Engineer: The target is a T9SS type A sorting domain-containing protein from Nitrosopumilales, possibly just one domain of it: MRSRSAVIEAQFDNDKLILSGAVYKTLSFSEDLFIDIFDQRGNLVNEVALKDGASGHFSKVISQPFSPGVYVAQLEYHDLIVTDFFSVN

The starting binder is a nanobody, numbered sequentially along its chain: EVQLVESGGGLVQPGGSLRLSCAASDYILSLYIMGWYRQAPGKGREFVAAINYDGSTGYADSVKGRFTISRDNSKNTVYLQMNSLRAEDTAVYYCAAILLRRGAYFYWGQGTQVTVSS

This is the structural model for those sequences.
């Protein structure tokens, strides 16, 4: 498997979304990174900032109502795109 | 511009199987999440399955364990293997290429009819 510039994991547990992962690619820009949350109809239902565009590990907890269904968490920055699915029951 | 052509629909008995195909005009898997949606008469279009950039997959609860989404990179084609079909699976099935850029942009195929009847 080729090395990745980032990884993301999305888990939904106890009415909370836990977004975790790492950004390995050096981002020398002072821009924030964003993780977008889409529902299965394509609606953007949240956006989470990873401040300062810093490389390294992150963990974010999102407490909001989610309707049952399948969702996509996506981190995008230029040509860096990583995603993970999560389910809400 | 993305063009999608579905095939493989038809009439099948309950418990039967079908494999749907979605041929794409471009190499979609590097830029798009590919998905299958379905629409029964008088209902809205509902999510069935999706395959991510890295090959990971997501399924609606109603089809989990019965349907499998997959791809063939050599043919630029995405598949939906449908097993243990039930009457409630009757619908027009649409292939979708999904671009997520601060919003969702869907490119749809024409649809292929799946009918499950005893």
């Amino acid at each position: 498997m080729r090395s990745r510039s980032a990884v993301i994991e999305a888990q939904f547990d106890n009415d909370k979304l836990i977004l975790s992962g790492a950004v390995y690619k050096t981002l020398s820009f002072s821009e924030d990174l964003f993780i977008d949350i889409f529902d299965q109809r394509g609606n953007l239902v949240n956006e989470v900032a990873l401040k300062d565009g810093a490389s390294g590990h992150f963990s974010k907890v999102i407490s909001q109502p989610f309707s049952p269904g399948v969702y996509v968490a996506q981190l995008e920055y230029h040509d860096l795109i990583v995603t993970d699915f999560f389910s809400v029951n | 511009e993305v063009q999608l052509v579905e095939s493989g629909g038809g009439l099948v008995q309950p418990g039967g199987s079908l494999r749907l195909s979605c041929a794409a005009s471009d190499y979609i898997l590097s830029l798009y999440i590919m998905g299958w949606y379905r629409q029964a008469p008088g209902k809205g279009r509902e999510f069935v399955a999706a395959i991510n950039y890295d090959g990971s997959t997501g399924y609606a609860d109603s089809v989990k364990g019965r349907f499998t989404i997959s791809r063939d990179n050599s043919k630029n084609t995405v598949y939906l293997q449908m097993n243990s079909l039930r009457a409630e699976d009757t619908a027009v099935y649409y292939c979708a290429a999904i671009l997520l850029r601060r919003g969702a942009y869907f490119y749809w195929g024409q649809g292929t009819q799946v009918t499950v009847s005893s």

How does it sit?

Analyst: It lies across the target's strands and neighboring loops. CDR2 meets target T83 and F85, CDR3 stretches from R41 and G42 to E76 and I81, and framework Y37 and F47 hold target Q40. These structures are computed, and every change in binding is a prediction rather than a measurement.

Engineer: Binder A50, in CDR2, rests against target F85. What does A50H do?

Analyst: It brings a large predicted loss, and the model cannot place the mutant reliably. Histidine probably needs more room than F85 leaves.

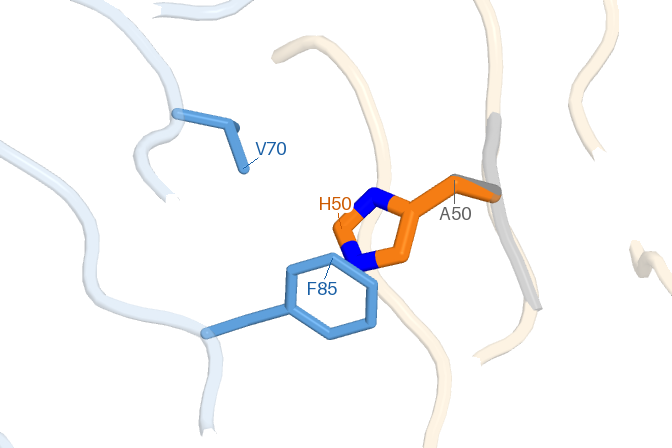
A50H laid onto the parent's pose near target V70 and F85, with the old side chain gray, the new one orange and target residues blue. The close-ups each come from a single predicted structure, whose polar contacts are dashed; a bond that most other predictions lack is treated as absent in the text.

Engineer: L31, in CDR1, has no lasting contact with the target. What about L31N?

Analyst: Predicted binding is about unchanged. N31 finds no partner either, and binder D54 loses a salt bridge to target R4 at no apparent cost.

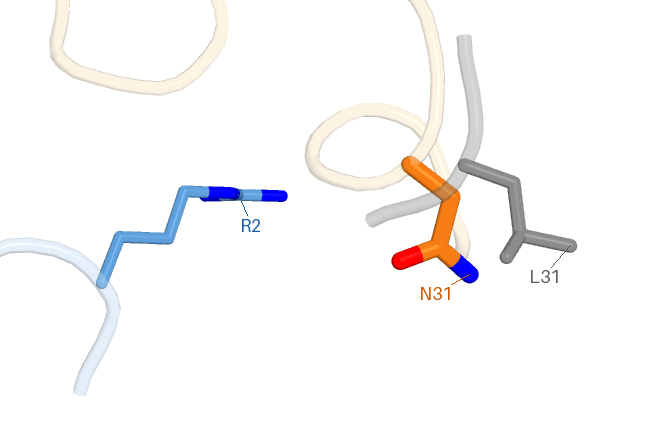
L31N with target R2.

Engineer: I33V/I98W changes CDR1's I33, which touches target V72, and CDR3's I98, which holds nothing on the target.

Analyst: That mutant is far less likely to bind, by the model, and has no dependable pose. Valine may fall short of V72, or tryptophan may crowd the loops; the pair cannot be separated.

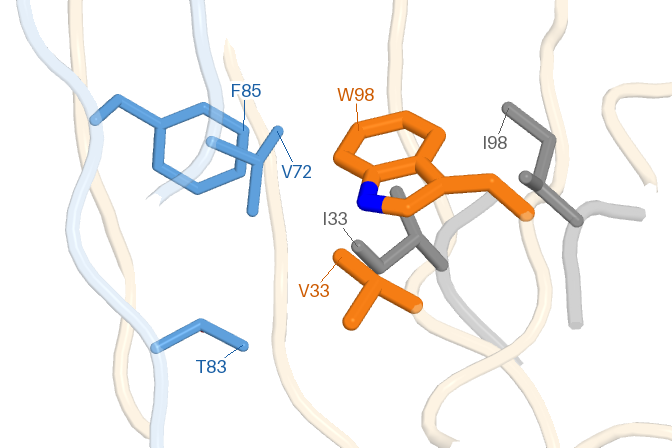
I33V/I98W with target V72, T83 and F85.

Engineer: CDR3's R101 lies against target E76 and I81, forming a salt bridge with E76. How does R101N fare?

Analyst: It is predicted to be very damaging, with no convincing placement. Asparagine is short and neutral, and this particular parent sequence may be unable to spare arginine's contacts.

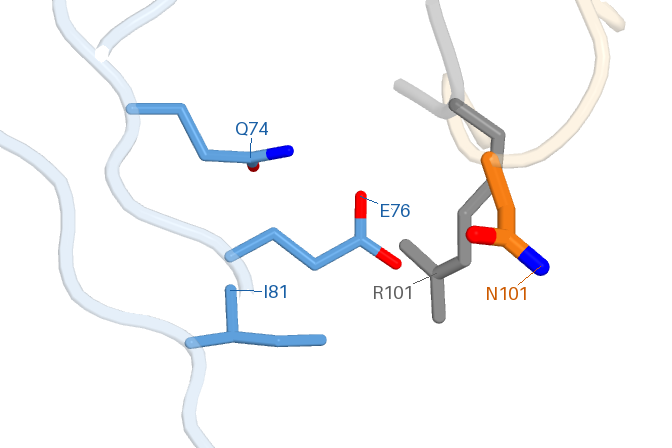
R101N laid onto the parent's pose near target Q74, E76 and I81.

Engineer: G103, also in CDR3, just grazes target F38. And G103R?

Analyst: A predicted gain, so G103R enters the parent sequence. R103 still only grazes F38, and the contacts do not explain the improvement.

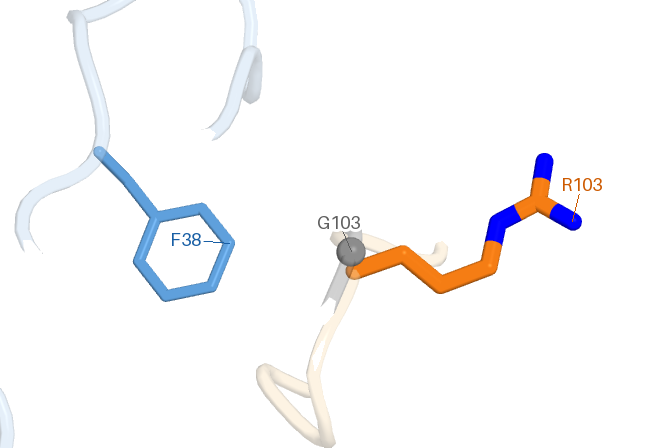
G103R with target F38.

Engineer: N52R/R103E changes that arginine and CDR2's N52, which hydrogen-bonds to target T83's backbone and side chain and touches F85.

Analyst: The predicted loss is large, and no trustworthy pose emerges. Arginine may be too long to reproduce N52's bonds, though the charge reversal at 103 could also be responsible.

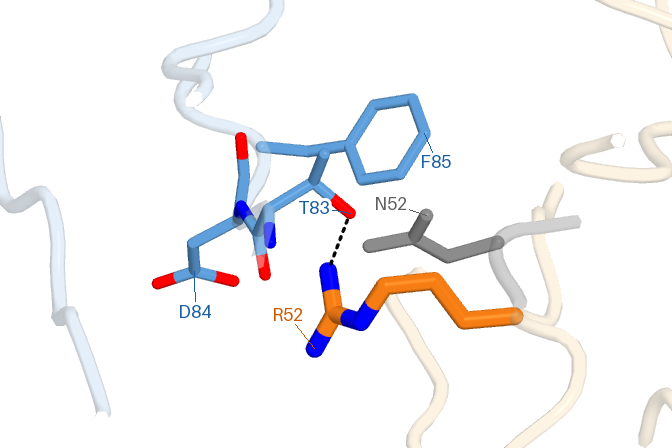
N52R with target T83, D84 and F85.

Engineer: In the current parent sequence, CDR2's D54 has no persistent partner. What happens with D54E?

Analyst: The mutant is much more likely to bind, by the model, and becomes the parent sequence. E54 has no persistent partner either, but binder I33 and S56 now meet target F85 and R101 rests on E76, while Y53 leaves T83. The extra methylene may act indirectly, by reseating the loops.

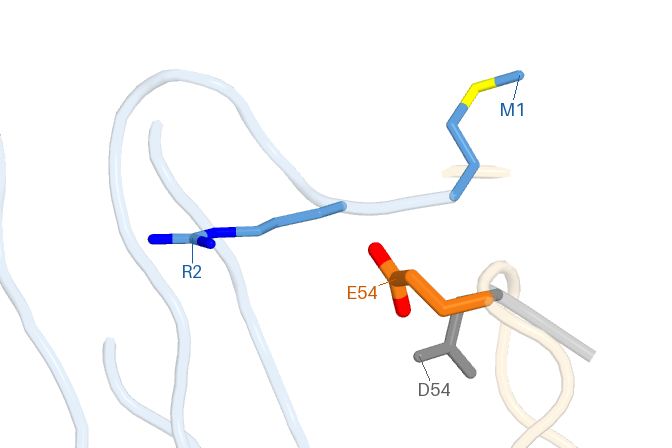
D54E with target M1 and R2.

Engineer: A104, in CDR3, sits against target G42. What of A104R?

Analyst: It is predicted to be very damaging. R104 keeps G42 and hydrogen-bonds to target N43 and R41's backbone, and binder E54 pairs with R4, yet L100 loses its packing against target Q74. The bulk may shift CDR3, so added bonds need not mean a better fit.

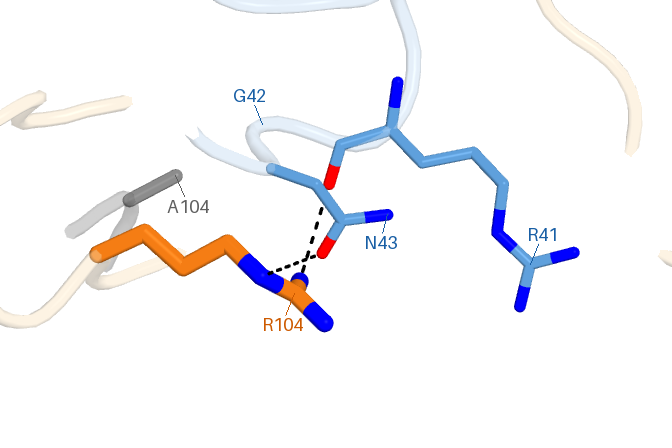
A104R with target R41, G42 and N43.

Engineer: CDR2's T57 only brushes target F85. Does T57R matter?

Analyst: It is predicted to be tolerated, without a gain, so the parent sequence stays. R57 still only brushes F85, and a salt bridge from binder E54 to target R4 brings no evident benefit.

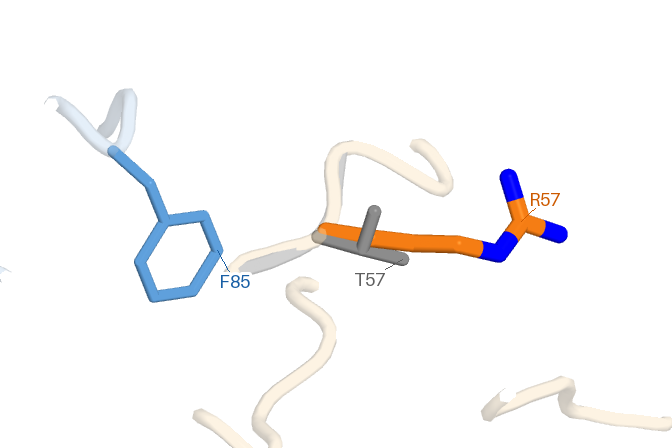
T57R with target F85.

Engineer: G58S/R102E alters two marginal contacts: CDR2's G58 near target V70 and F85, and CDR3's R102 near D36, F38 and L44.

Analyst: Together they give a large predicted loss and an uncertain pose. Glutamate could be repelled by D36, or serine could crowd F85; neither is isolated.

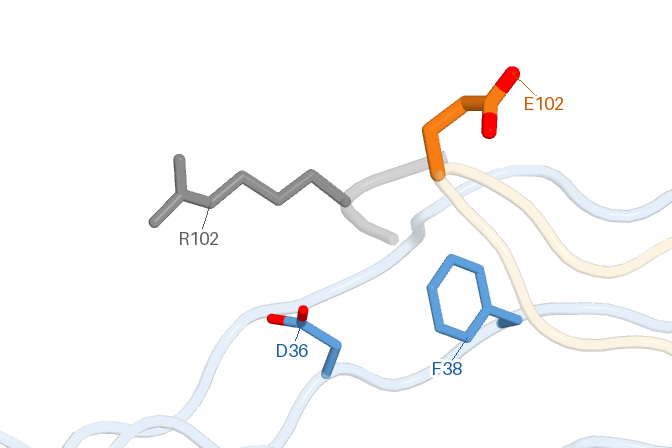
R102E with target D36 and F38.

Engineer: CDR3's F106 lies against target R41 and G42. What does F106G do?

Analyst: It makes binding far less likely, by the model. G106 loses hold of that loop, and binder L100 no longer packs against Q74. The ring probably both covers the target loop and braces CDR3.

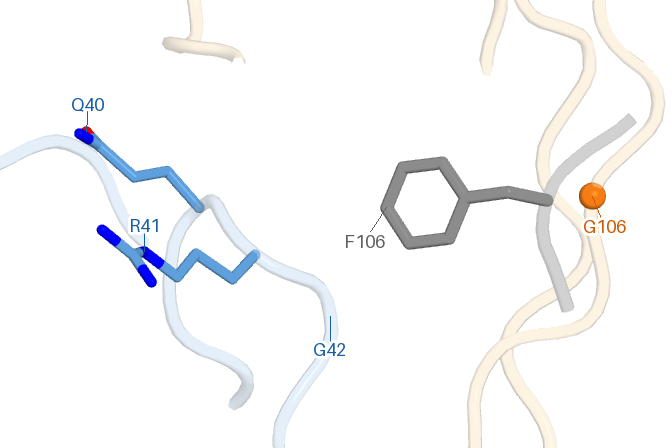
F106G with target Q40, R41 and G42.

Engineer: S56, in CDR2, touches target F85. How about S56P?

Analyst: That is a predicted loss. P56 still meets F85, and binder E54 picks up target M1. Proline restricts the backbone and removes its amide hydrogen, which may suit this turn poorly.

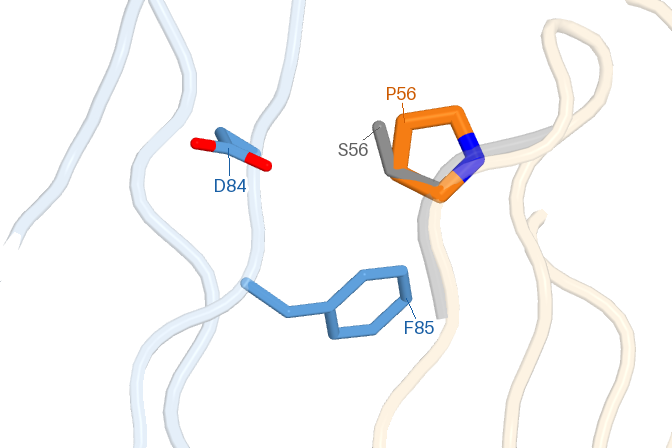
S56P with target D84 and F85.

Engineer: CDR1's L29 makes no regular contact with the target. And L29S?

Analyst: The model shows essentially no change. Serine makes no regular contact either, so this side chain seems to matter little to the interface.

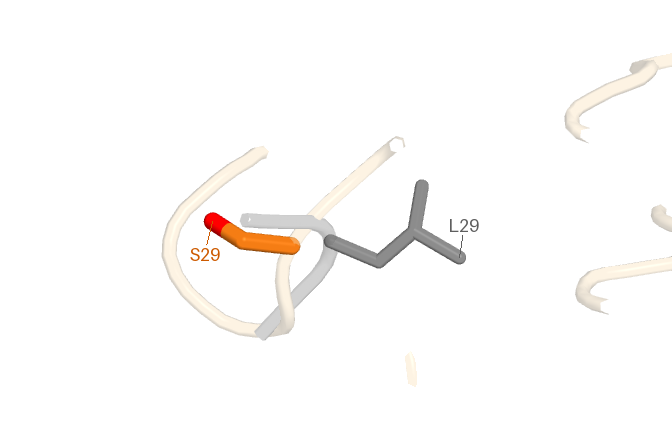
L29S, with no target residue close enough to be drawn.

Engineer: R101N comes up again, now in the parent sequence carrying D54E/G103R, where R101 touches target E76 and forms a salt bridge with it.

Analyst: Here it is predicted to be tolerated, though it is not kept. N101 hardly reaches E76, and the bridge is gone. The two retained mutations may support the interface enough to make it dispensable: the same mutation can behave differently in different backgrounds.

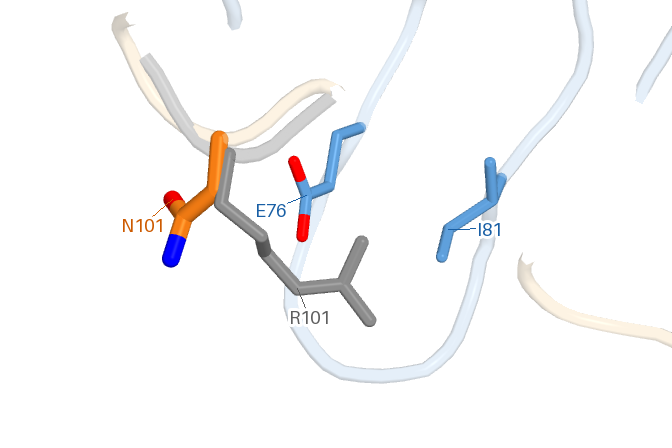
R101N with target E76 and I81.

Engineer: Binder L31 now touches target I81, and S56 touches F85. What does L31N/S56R do?

Analyst: It is predicted to be advantageous, and both mutations join the parent sequence. N31 keeps I81 and hydrogen-bonds to the backbones of target D79 and I81. R56 keeps F85 and forms a salt bridge with D84. Binder I33 also gains T83, and R101 gains I81. Both new side chains seem to suit their polar partners, but L31N alone was neutral in an earlier background and S56R is not isolated, so neither gets sole credit.

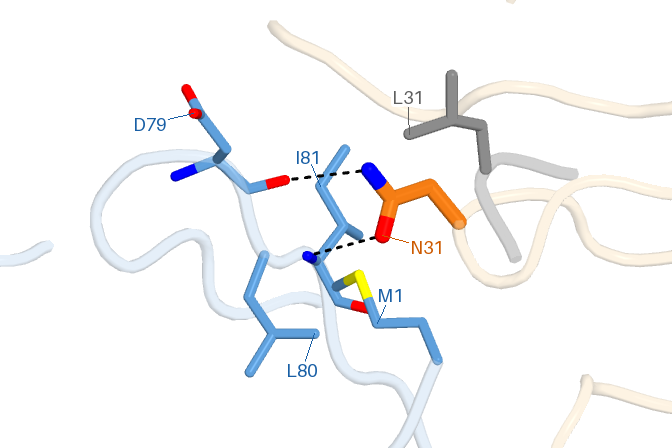
L31N with target M1, D79, L80 and I81.

Engineer: I33H/N52L changes I33, now against target V72, T83 and F85, and N52, still hydrogen-bonded to T83.

Analyst: The pair brings a large predicted loss. H33 keeps T83 and hydrogen-bonds to Q74 but leaves V72 and F85. L52 lies against T83, D84 and F85 without hydrogen bonds. Binder E54 bonds to T83, while N31 loses its hold. Exchanging polar and nonpolar character probably mismatches this patch, though each mutation's share is unclear.

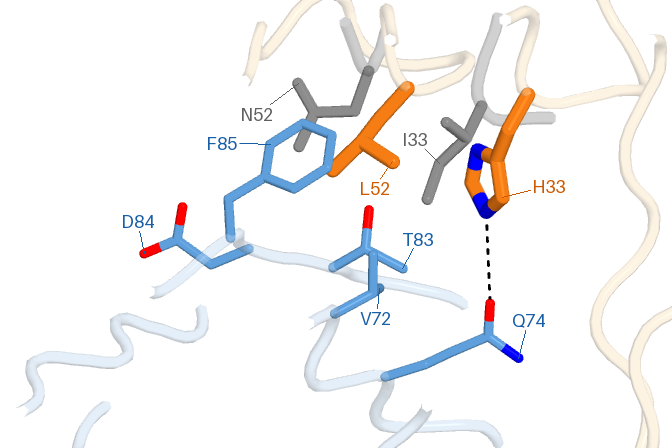
I33H/N52L with target V72, Q74, T83, D84 and F85.

Engineer: R101 touches target E76 and I81 and keeps its salt bridge. What about R101K?

Analyst: Predicted binding holds level, and arginine stays. Lysine, also long and positive, preserves those contacts, and binder R56 adds packing against target D84.

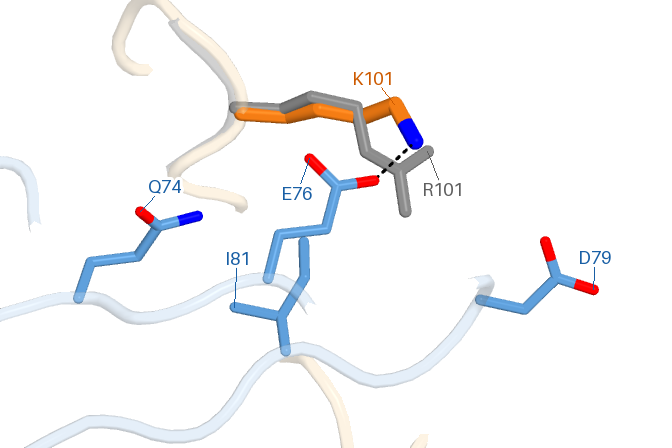
R101K with target Q74, E76, D79 and I81.

Engineer: N52I alone replaces the asparagine that bonds to target T83 and touches F85. How does it fare?

Analyst: It is less likely to bind, by the model. I52 touches T83 and F85 but cannot make the hydrogen bonds. Binder N31 also loses its backbone bonds, and I33 leaves T83. This suggests the amide helps align both CDRs, consistent with the losses in the paired mutants at 52.

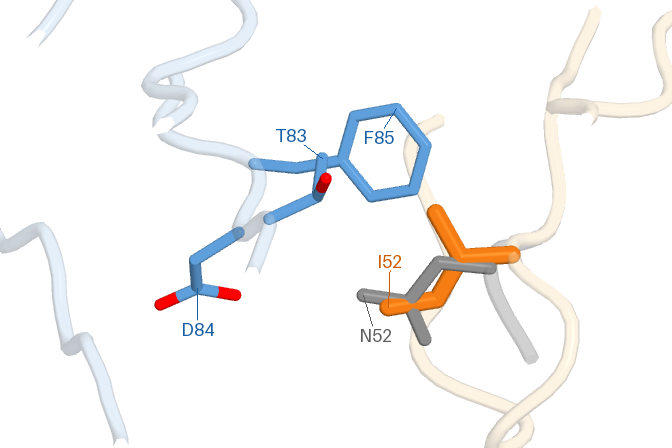
N52I with target T83, D84 and F85.

Engineer: Binder E54 has no stable partner in this parent sequence. What does E54R do?

Analyst: It is predicted to be very damaging. R54 skims target V7, I8, E9 and T83, while binder N31 loses its backbone bonds and R56 leaves F85. As with D54E, the effect looks indirect, probably through how the loops sit.

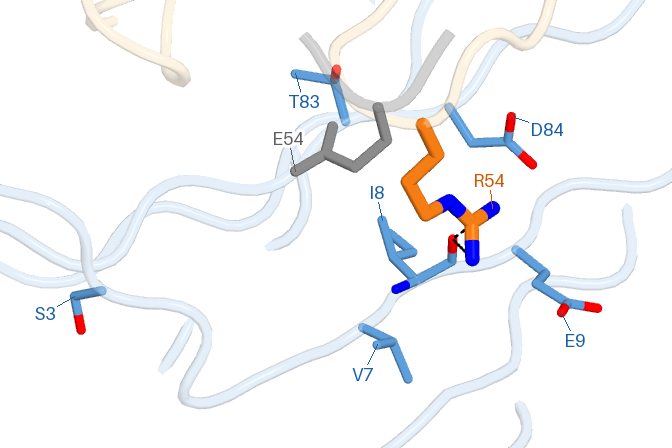
E54R with target S3, V7, I8, E9, T83 and D84.

Engineer: Which design comes out best overall?

Analyst: The one carrying L31N/D54E/S56R/G103R. It has a large predicted gain over the start and a confidently modelled interface: EVQLVESGGGLVQPGGSLRLSCAASDYILSNYIMGWYRQAPGKGREFVAAINYEGRTGYADSVKGRFTISRDNSKNTVYLQMNSLRAEDTAVYYCAAILLRRRAYFYWGQGTQVTVSS

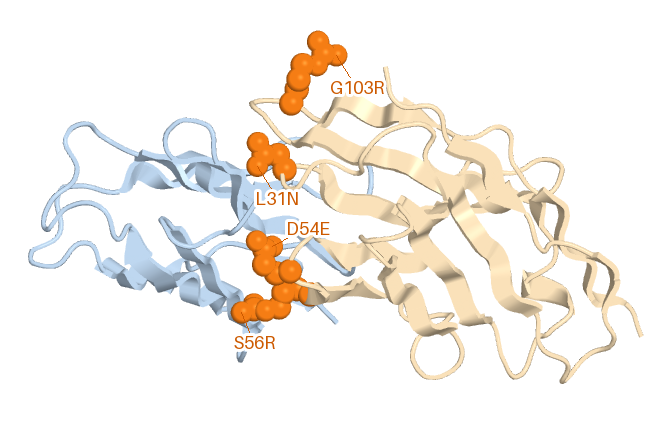
The final complex, with the target pale blue, the binder pale orange and side chains that differ from the start as orange spheres.

Engineer: So what does this target want from a binder?

Analyst: The predictions favor close packing over target V72, T83 and F85, bordered by well-placed polar groups. That means a small residue at binder 50, asparagine at 52 for T83 and, less certainly, isoleucine at 33. N31 and R56 are favored together, meeting the D79 and I81 backbones and D84. Glutamate at 54 and arginine at 103 are favored despite little direct contact.

In CDR3, the predictions favor a small residue at 104 and a ring at 106 against the target's R41 and G42 loop. Arginine or lysine at 101 pairs with E76, though the need for that bridge depends on the background. Binder L100 against F38 and V72, and Y37 and F47 at Q40, also carry the modelled interface but are never varied.

The changes to avoid, by the model, are bulk at 50 or 104, a nonpolar residue at 52, arginine at 54, proline at 56 and removal of the ring at 106.